The target is a DUF2642 domain-containing protein from Paenibacillaceae.

Target sequence: MKTMRSYINQYVELSVSGRKDCVRGLFIDIGSDIMVLHDGERFLYLPLLHLQQMSLSVKQEAGVEFSGISWEPSQDLSYRKVLMNAKGMFTELYITGNQSIHGYVTSIMNDFFVFQSPVFHSVLIAMRHLKYLIPYSPNATPYAMNPTSFPVSTPTMALARTIDQQLKKLEGEFVVLNLGENPGKIGLLKTADTPIIEVITSGGASMFMHIDHVKTVHRP

Starting binder sequence: MRKMSKIDEKMFEMLPESEKKRYLEEREFHEYLRRMSEALKEGLKKRGRKKFLSAEEVQEVFKEFLN

A model of the two together, with the target as the first chain:
């Protein structure tokens, strides 16, 4: 983004889909499909798909200094490379709702990745639905948990290359979609055909949704 | 989830109150869902099915789960 790159090292204000509050920080870098901000405390890696607006921040006129780490822009920055570099490292992810999830990336497929959470365990995350990723500081852990206490997931099935094929493998399983944001996203995955999937909820009713709206999937 | 060690408990208590509350609520929700999943597995086994319950059978299992 040639014109956006002229704002690197300036304080910016972003509107990101699903957030009421703007995200503010020093504009560090931008790649093919992702940008990097520093909010004075943490680095935020934001896939460009969810960027609704960017402008200069007027609220940062009075001297938030970026101190500590000198960051040089990179031509090779991409969303997939960020995920690859984050494997095994503690991160915070924002996808949906008003809560982040915390854990680490383990596997990266064509259009989804696997994320290990101390609360939700193994979560499949559609790459198109990640709004931002925040690396933890060295020595920090999610919820102050001892790293040896994190659940170790044993794979129960081979990973497919795409999330639609992976959902097909999960037919007949109890699943939680989109972190269980409402009761319709919790139940028995009866069919995972493209483009419509069907879940039988606890009330016995069918819920149908377009597969492109599946943001996360996990089995409790 | 393992019980926290004494050191882990100290570090957890130093977290912001909103973060502690969030973790505890999410853990409780996850445990509830795990119990629902186990109920479905038991319902499948009890009825001699390999993979699928009907919508009525799912409803029956979850009604039993509440009792």
């Amino acid at each position: 983004m040639k014109t956006m790159r002229s704002y690197i090292n300036q304080y910016v204000e972003l509107s990101v889909s699903g957030r009421k509050d703007c995200v503010r920080g020093l504009f560090i870098d931008i790649g093919s499909d992702i940008m990097v901000l520093h909010d004075g405390e943490r680095f935020l890696y934001l896939p460009l798909l969810h960027l609704q607006q960017m402008s200069l921040s007027v609220k940062q006129e009075a001297g938030v200094e970026f101190s500590g780490i000198s960051w040089e822009p990179s031509q090779d920055l991409s969303y997939r490379k960020v995920l690859m570099n984050a494997k095994g490292m503690f991160t915070e992810l924002y996808i949906t709702g008003n809560q982040s999830i915390h854990g680490y990336v383990t596997s990266i497929m064509n259009d989804f990745f696997v994320f290990q959470s101390p609360v939700f365990h193994s979560v499949l995350i559609a790459m198109r639905h990640l709004k931002y990723l925040i690396p933890y500081s060295p020595n920090a852990t999610p919820y102050a948990m001892n790293p040896t206490s994190f659940p170790v997931s044993t794979p129960t099935m081979a990973l497919a290359r795409t999330i639609d094929q992976q959902l097909k493998k999960l037919e007949g399983e109890f699943v939680v979609l989109n972190l269980g944001e409402n009761p319709g996203k919790i139940g028995l995955l009866k069919t995972a055909d493209t483009p419509i999937i069907e879940v039988i909820t606890s009330g016995g009713a069918s819920m149908f949704m377009h597969i492109d709206h599946v943001k996360t999937v996990h089995r409790p | 989830m393992r019980k926290m060690s004494k050191i882990d408990e100290k570090m957890f208590e130093m977290l912001p109150e909103s973060e502690k509350k969030r973790y505890l609520e999410e853990r409780e929700f996850h445990e509830y869902l795990r119990r629902m999943s186990e109920a479905l597995k038991e319902g499948l086994k009890k009825r001699g099915r390999k993979k699928f319950l009907s919508a009525e059978e799912v409803q029956e299992v979850f009604k039993e789960f509440l009792n």

All structures and binding outcomes described here are computed, not measured.

The mutant with lysine in place of the binder's Arg27 is predicted to engage the target about as strongly as the starting design. Arginine, on helix 2, only grazes the target's Val119, whereas lysine rests against it. Both side chains are long and positively charged, which may explain why they serve equally well. The starting design remains the running best.

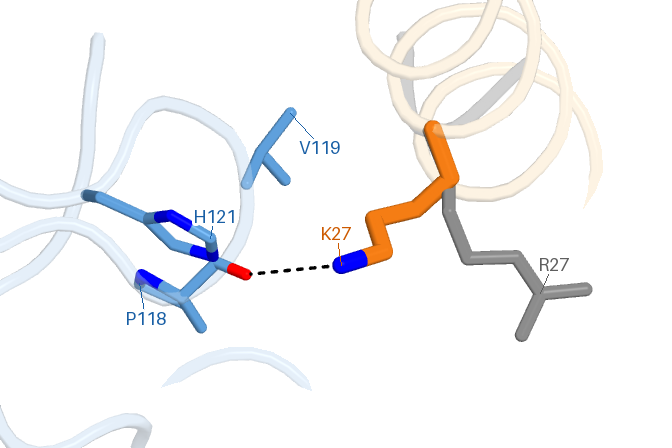
Lysine in place of Arg27 near the target's Pro118, Val119 and His121, with the old side chain gray, the new one orange and target residues blue. Throughout, dashed lines are the polar contacts of just the one model drawn; only those that persist from model to model count as bonds in the text.

The predicted outcome of phenylalanine in place of the binder's His30 is a large loss of binding. Histidine, on helix 2, hydrogen-bonds to the backbone of the target's Val119 and lies against Val119, Phe120 and Pro220. The mutant cannot be placed reliably on the target. Phenylalanine is larger and cannot make that bond, which suggests that a ring alone is not enough. His30 stays.

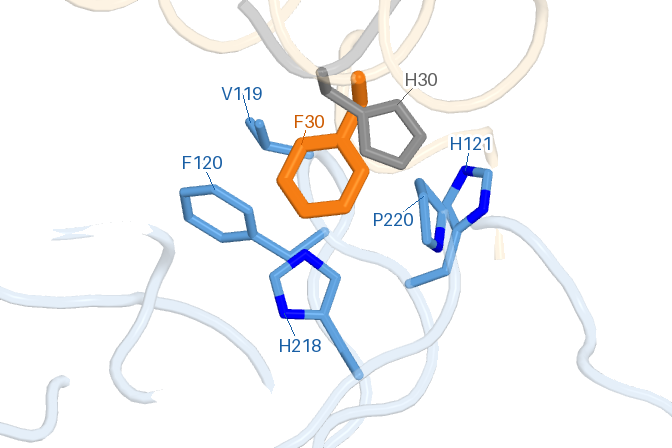
Phenylalanine in place of His30, laid onto the earlier pose, with the target's Val119, Phe120, His218 and Pro220.

With methionine in place of Leu40, the binder's modelled hold on the target is essentially unchanged. Leucine, further along helix 2, touches the target's Phe174 and Leu188, while methionine keeps only Phe174. Either hydrophobic side chain seems adequate here, and the mutation is not carried forward.

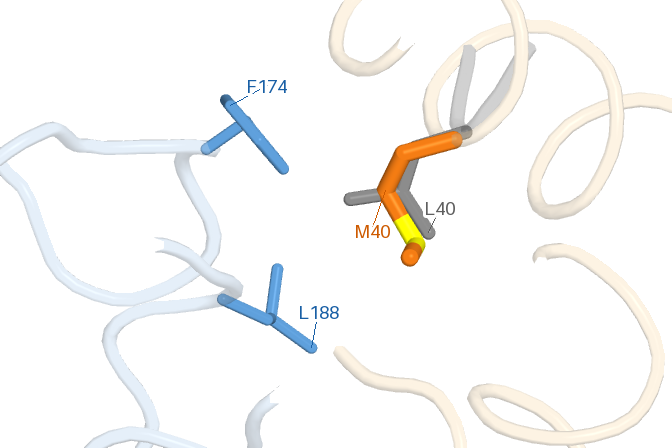
Methionine in place of Leu40 beside the target's Phe174 and Leu188.

Against the running best, asparagine in place of the binder's His30 is predicted to give a better binder. Asparagine preserves the hydrogen bond to the target's Val119 backbone, still touches Phe120 and Pro220, and adds a hydrogen bond to His218. Its compact amide can both donate and accept, which probably suits these partners.

The binder also shifts. Its Ile7 meets the target's Phe150 and Pro151, and its Lys10 bonds to the backbone of Ser149. Meanwhile, its Leu15 and Tyr23 leave the target's Tyr143, and its Glu26 draws away from Phe120. The gain may therefore be only partly local. This mutant becomes the running best.

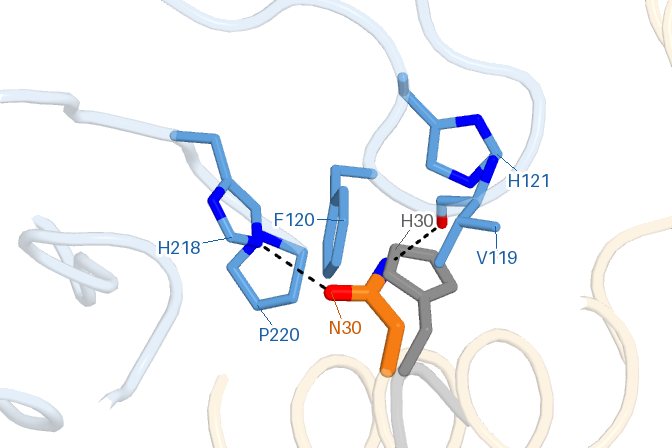
Asparagine in place of His30 among the target's Val119, Phe120, His218 and Pro220.

If tyrosine is introduced in place of the binder's Leu33, binding is expected to weaken sharply. Leucine reaches from helix 2 to the target's Ile186 and Pro220, but the mutant yields no dependable model of the complex. A bulky ring tipped with a hydroxyl probably cannot fit this hydrophobic patch. Leu33 is retained.

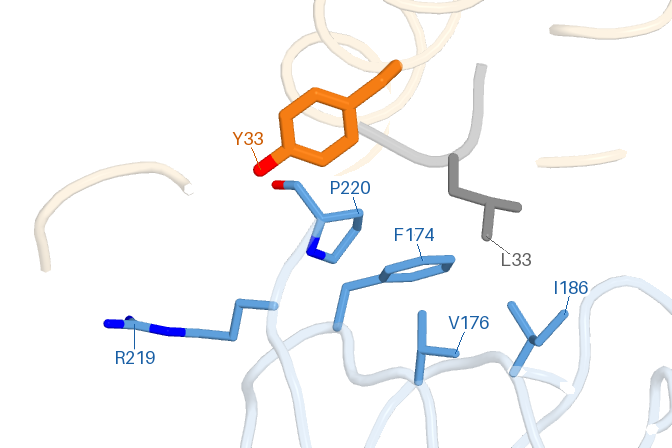
Tyrosine in place of Leu33, laid onto the earlier pose, with the target's Phe174, Val176, Ile186 and Pro220.

Valine in place of the binder's Leu33: a worse binder, by prediction. Valine keeps the target's Ile186 and Pro220 and adds Phe174 and Val176, and the binder's Glu26 regains Phe120. However, the binder's Lys10 loses its bond to Ser149, and its Asn30 loses touch with Pro220. The contacts do not settle why binding suffers, though valine is shorter and less favorable in a helix. Leucine stays.

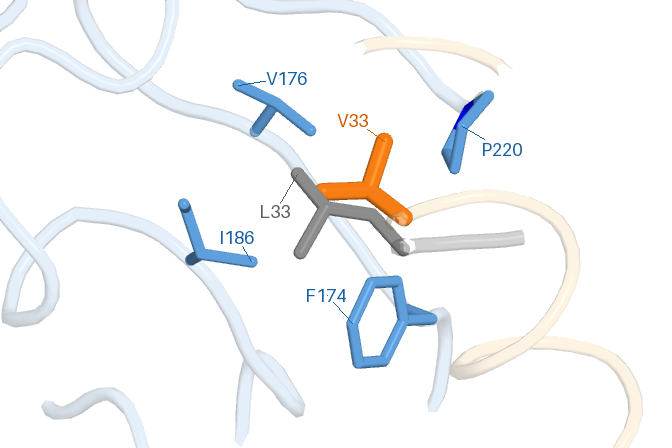
Valine in place of Leu33 with the target's Phe174, Val176, Ile186 and Pro220.

The mutant with arginine in place of the binder's Glu19 is computed to bind about as strongly as the running best. Glutamate, early in helix 2, only brushes the target's His102. Arginine hydrogen-bonds to His102 and to the backbone of Ser100. These bonds may merely repay the cost of stripping water from a flexible side chain and holding it still. The mutation is set aside.

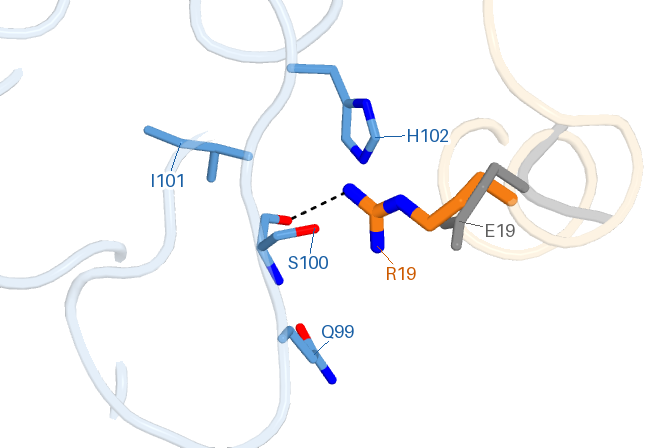
Arginine in place of Glu19 beside the target's Gln99, Ser100, Ile101 and His102.

The computed outcome of aspartate in place of the binder's Asn30 is a severe loss of binding. Asparagine bonds to the target's Val119 backbone and His218, whereas the mutant finds no convincing position on the target. Aspartate has nearly the same shape, but is charged and lacks a side-chain hydrogen bond donor. Histidine and asparagine can donate, while phenylalanine and aspartate cannot, so the backbone of Val119 probably needs a donor. Asn30 is kept.

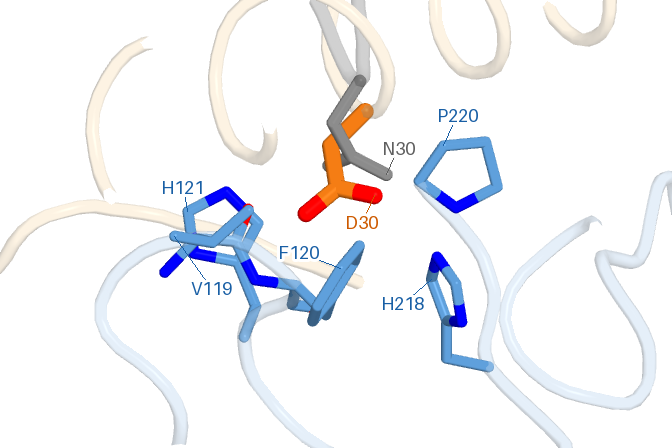
Aspartate in place of Asn30, laid onto the earlier pose, with the target's Val119, Phe120, His218 and Pro220.

With leucine in place of Glu26, the binder's predicted hold on the target is stronger. In the running best, this helix 2 glutamate only skims the target's Gln99, Val119 and Phe120. Leucine settles against Phe120, and a hydrocarbon side chain is plausibly a better neighbor for that ring than a carboxylate. Further away, the binder's Phe52 and Ala55 gain contact with the target's Glu171 and Ile200, respectively. The running best now carries Leu26 and Asn30.

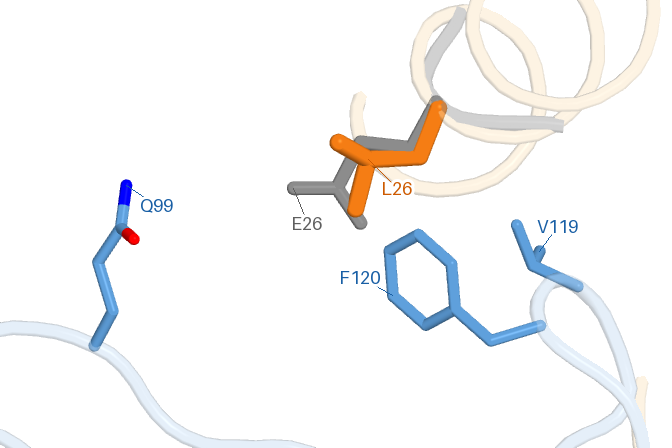
Leucine in place of Glu26 near the target's Gln99, Val119 and Phe120.

Against the running best, alanine in place of the binder's Arg22 is predicted to leave a poorer binder. Arginine, on helix 2, hydrogen-bonds to the backbone of the target's Ser100, while alanine makes no lasting contact. The binder's Tyr23 takes up a bond to that backbone, but its Asp8 loses the target's Pro118, its Leu26 loses Phe120 and its Arg27 loses Val119. Arginine may thus help seat the whole region, and it stays.

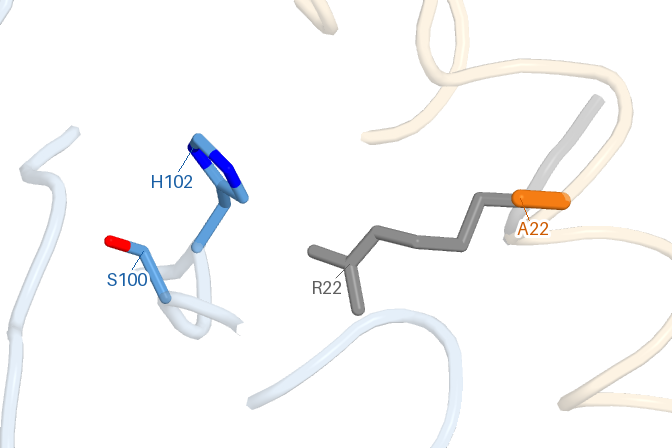
Alanine in place of Arg22 with the target's Ser100 and His102.

If glutamate is put in place of the binder's Leu33, predicted binding falls steeply. Leucine here nestles against the target's Val176, Ile186 and Pro220, and no trustworthy complex emerges for the mutant. Burying a charge among nonpolar groups is likely to be costly. Taken with tyrosine and valine, this suggests that both size and hydrophobicity matter, and Leu33 remains.

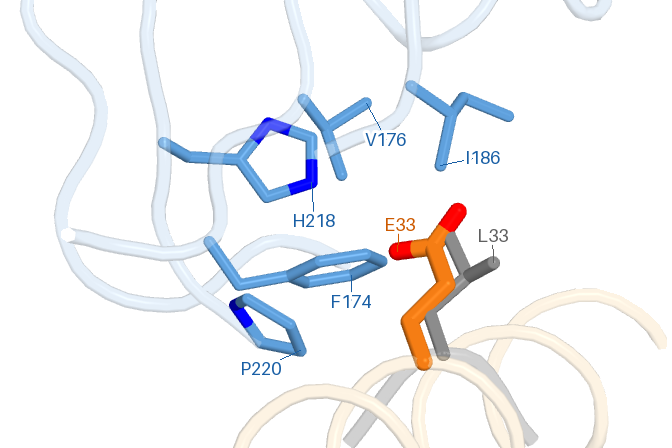
Glutamate in place of Leu33, laid onto the earlier pose, with the target's Phe174, Val176, Ile186 and Pro220.

Glutamate in place of the binder's Ser37: weaker predicted binding. Serine, one helical turn beyond Leu33, sits against the target's Phe174. Glutamate touches both Phe174 and Pro220, but neither offers its charge a partner, and the extra bulk may disturb the fit. The binder's Arg2 also loses its hydrogen bond to the target's His121, and its Arg27 slips off Val119. Serine is retained.

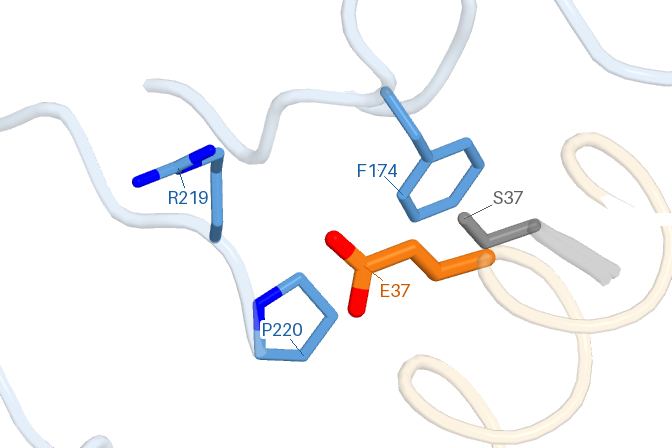
Glutamate in place of Ser37 beside the target's Phe174, Arg219 and Pro220.

The mutant with aspartate in place of the binder's Met14 is predicted to engage the target far less strongly than the running best. Methionine, on helix 1, lies against the target's Phe90 and Phe150, whereas aspartate holds no stable contact. The binder moves, so that its Arg2 leaves the target's His121 and its Ile7 leaves Phe150, while its Leu15 and Tyr23 return to Tyr143. Methionine probably anchors helix 1 to the aromatic rings in a way that a short, charged side chain cannot. It is kept.

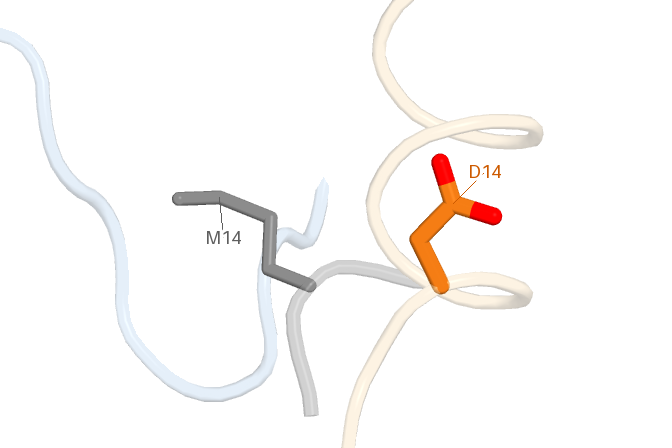
Aspartate in place of Met14, with the old binder laid onto the new pose.

The modelled outcome of serine in place of the binder's Lys10 is a loss of binding. Lysine, also on helix 1, leans on the target's Phe150, presumably through its long hydrocarbon stem. Serine has no persistent contact, and the binder repositions. Its Ser5 reaches the target's Met145 and Ser149, but its Ile7 loses Phe150 and Pro151, and its Asp8 loses Pro118. The mutation is dropped.

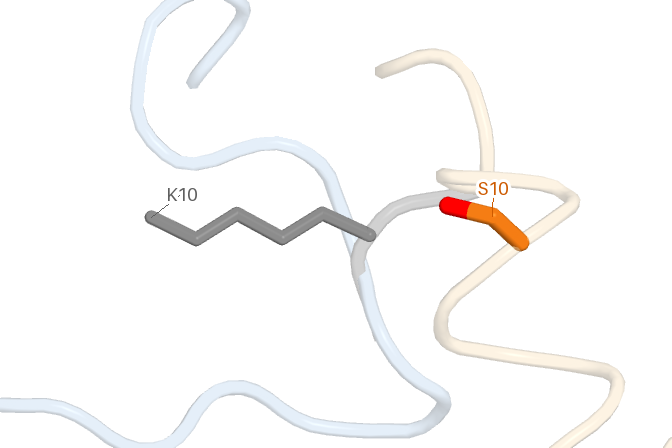
Serine in place of Lys10, with the old binder laid onto the new pose.

With tyrosine in place of Leu53, the binder's computed hold on the target stays about the same. In the loop before helix 3, leucine only grazes the target's Leu188, and tyrosine only grazes Lys190. Nearby contacts trade off: the binder's Val58 gains the target's Leu188, while its Phe52 loses Glu171 and Gly172. The position appears peripheral, and the running best stands.

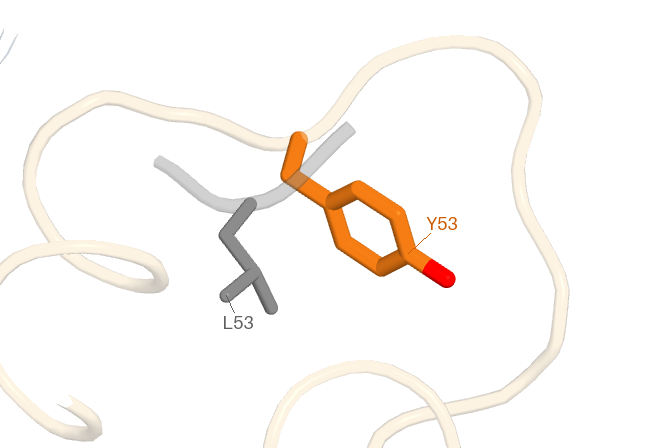
Tyrosine in place of Leu53 on the binder.

Against the running best, methionine in place of the binder's Phe12 is predicted to leave binding much as it was. Phenylalanine, on helix 1, hardly reaches the target's Pro118. Methionine makes fuller contact with it, but the binder's Leu15 loses the target's Phe90. The changes may offset each other, and the mutation is not adopted.

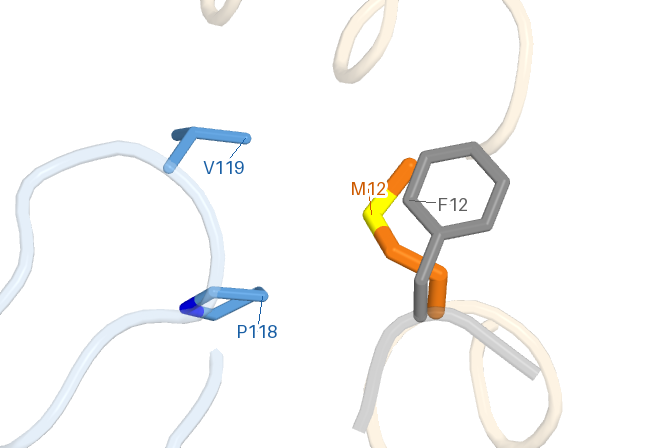
Methionine in place of Phe12 near the target's Pro118 and Val119.

The best design overall carries leucine in place of Glu26 and asparagine in place of His30. It is predicted to bind far better than the starting design, and its interface is modelled with confidence.

Final binder sequence: MRKMSKIDEKMFEMLPESEKKRYLELREFNEYLRRMSEALKEGLKKRGRKKFLSAEEVQEVFKEFLN

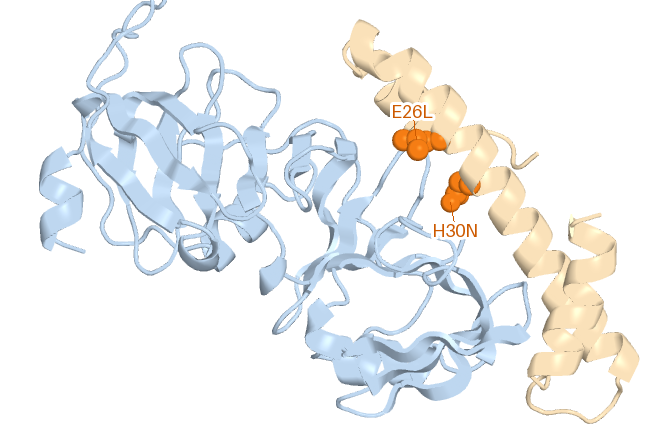
The final complex, with the target pale blue, the binder pale orange and the side chains that differ from the start shown as orange spheres.

For this target, the predictions favor a helix 2 that sets one precise polar group among hydrophobic contacts. Binder position 30 does best with a small, neutral hydrogen bond donor, with asparagine linking the target's Val119 backbone and His218. On either side, leucine is favored at binder position 26, against the target's Phe120, and at position 33, against Val176, Ile186 and Pro220. The binder's Arg22 supplies a long donor for the target's Ser100 backbone, and its small Ser37 suits the target's Phe174.

On helix 1, the predictions favor long side chains with nonpolar surface: Met14 against the target's Phe90 and Phe150, and Lys10 against Phe150. The binder's Met11 and helix 3 also contact the target, but their side-chain preferences are untested. Binder positions 12, 19, 27, 40 and 53 tolerate the substitutions tried, even where added contacts bring no predicted gain.

The predictions argue against negative charge at binder positions 14, 30, 33 and 37, against phenylalanine at 30 or tyrosine at 33, and against shortening the side chains at 10, 22 and 33.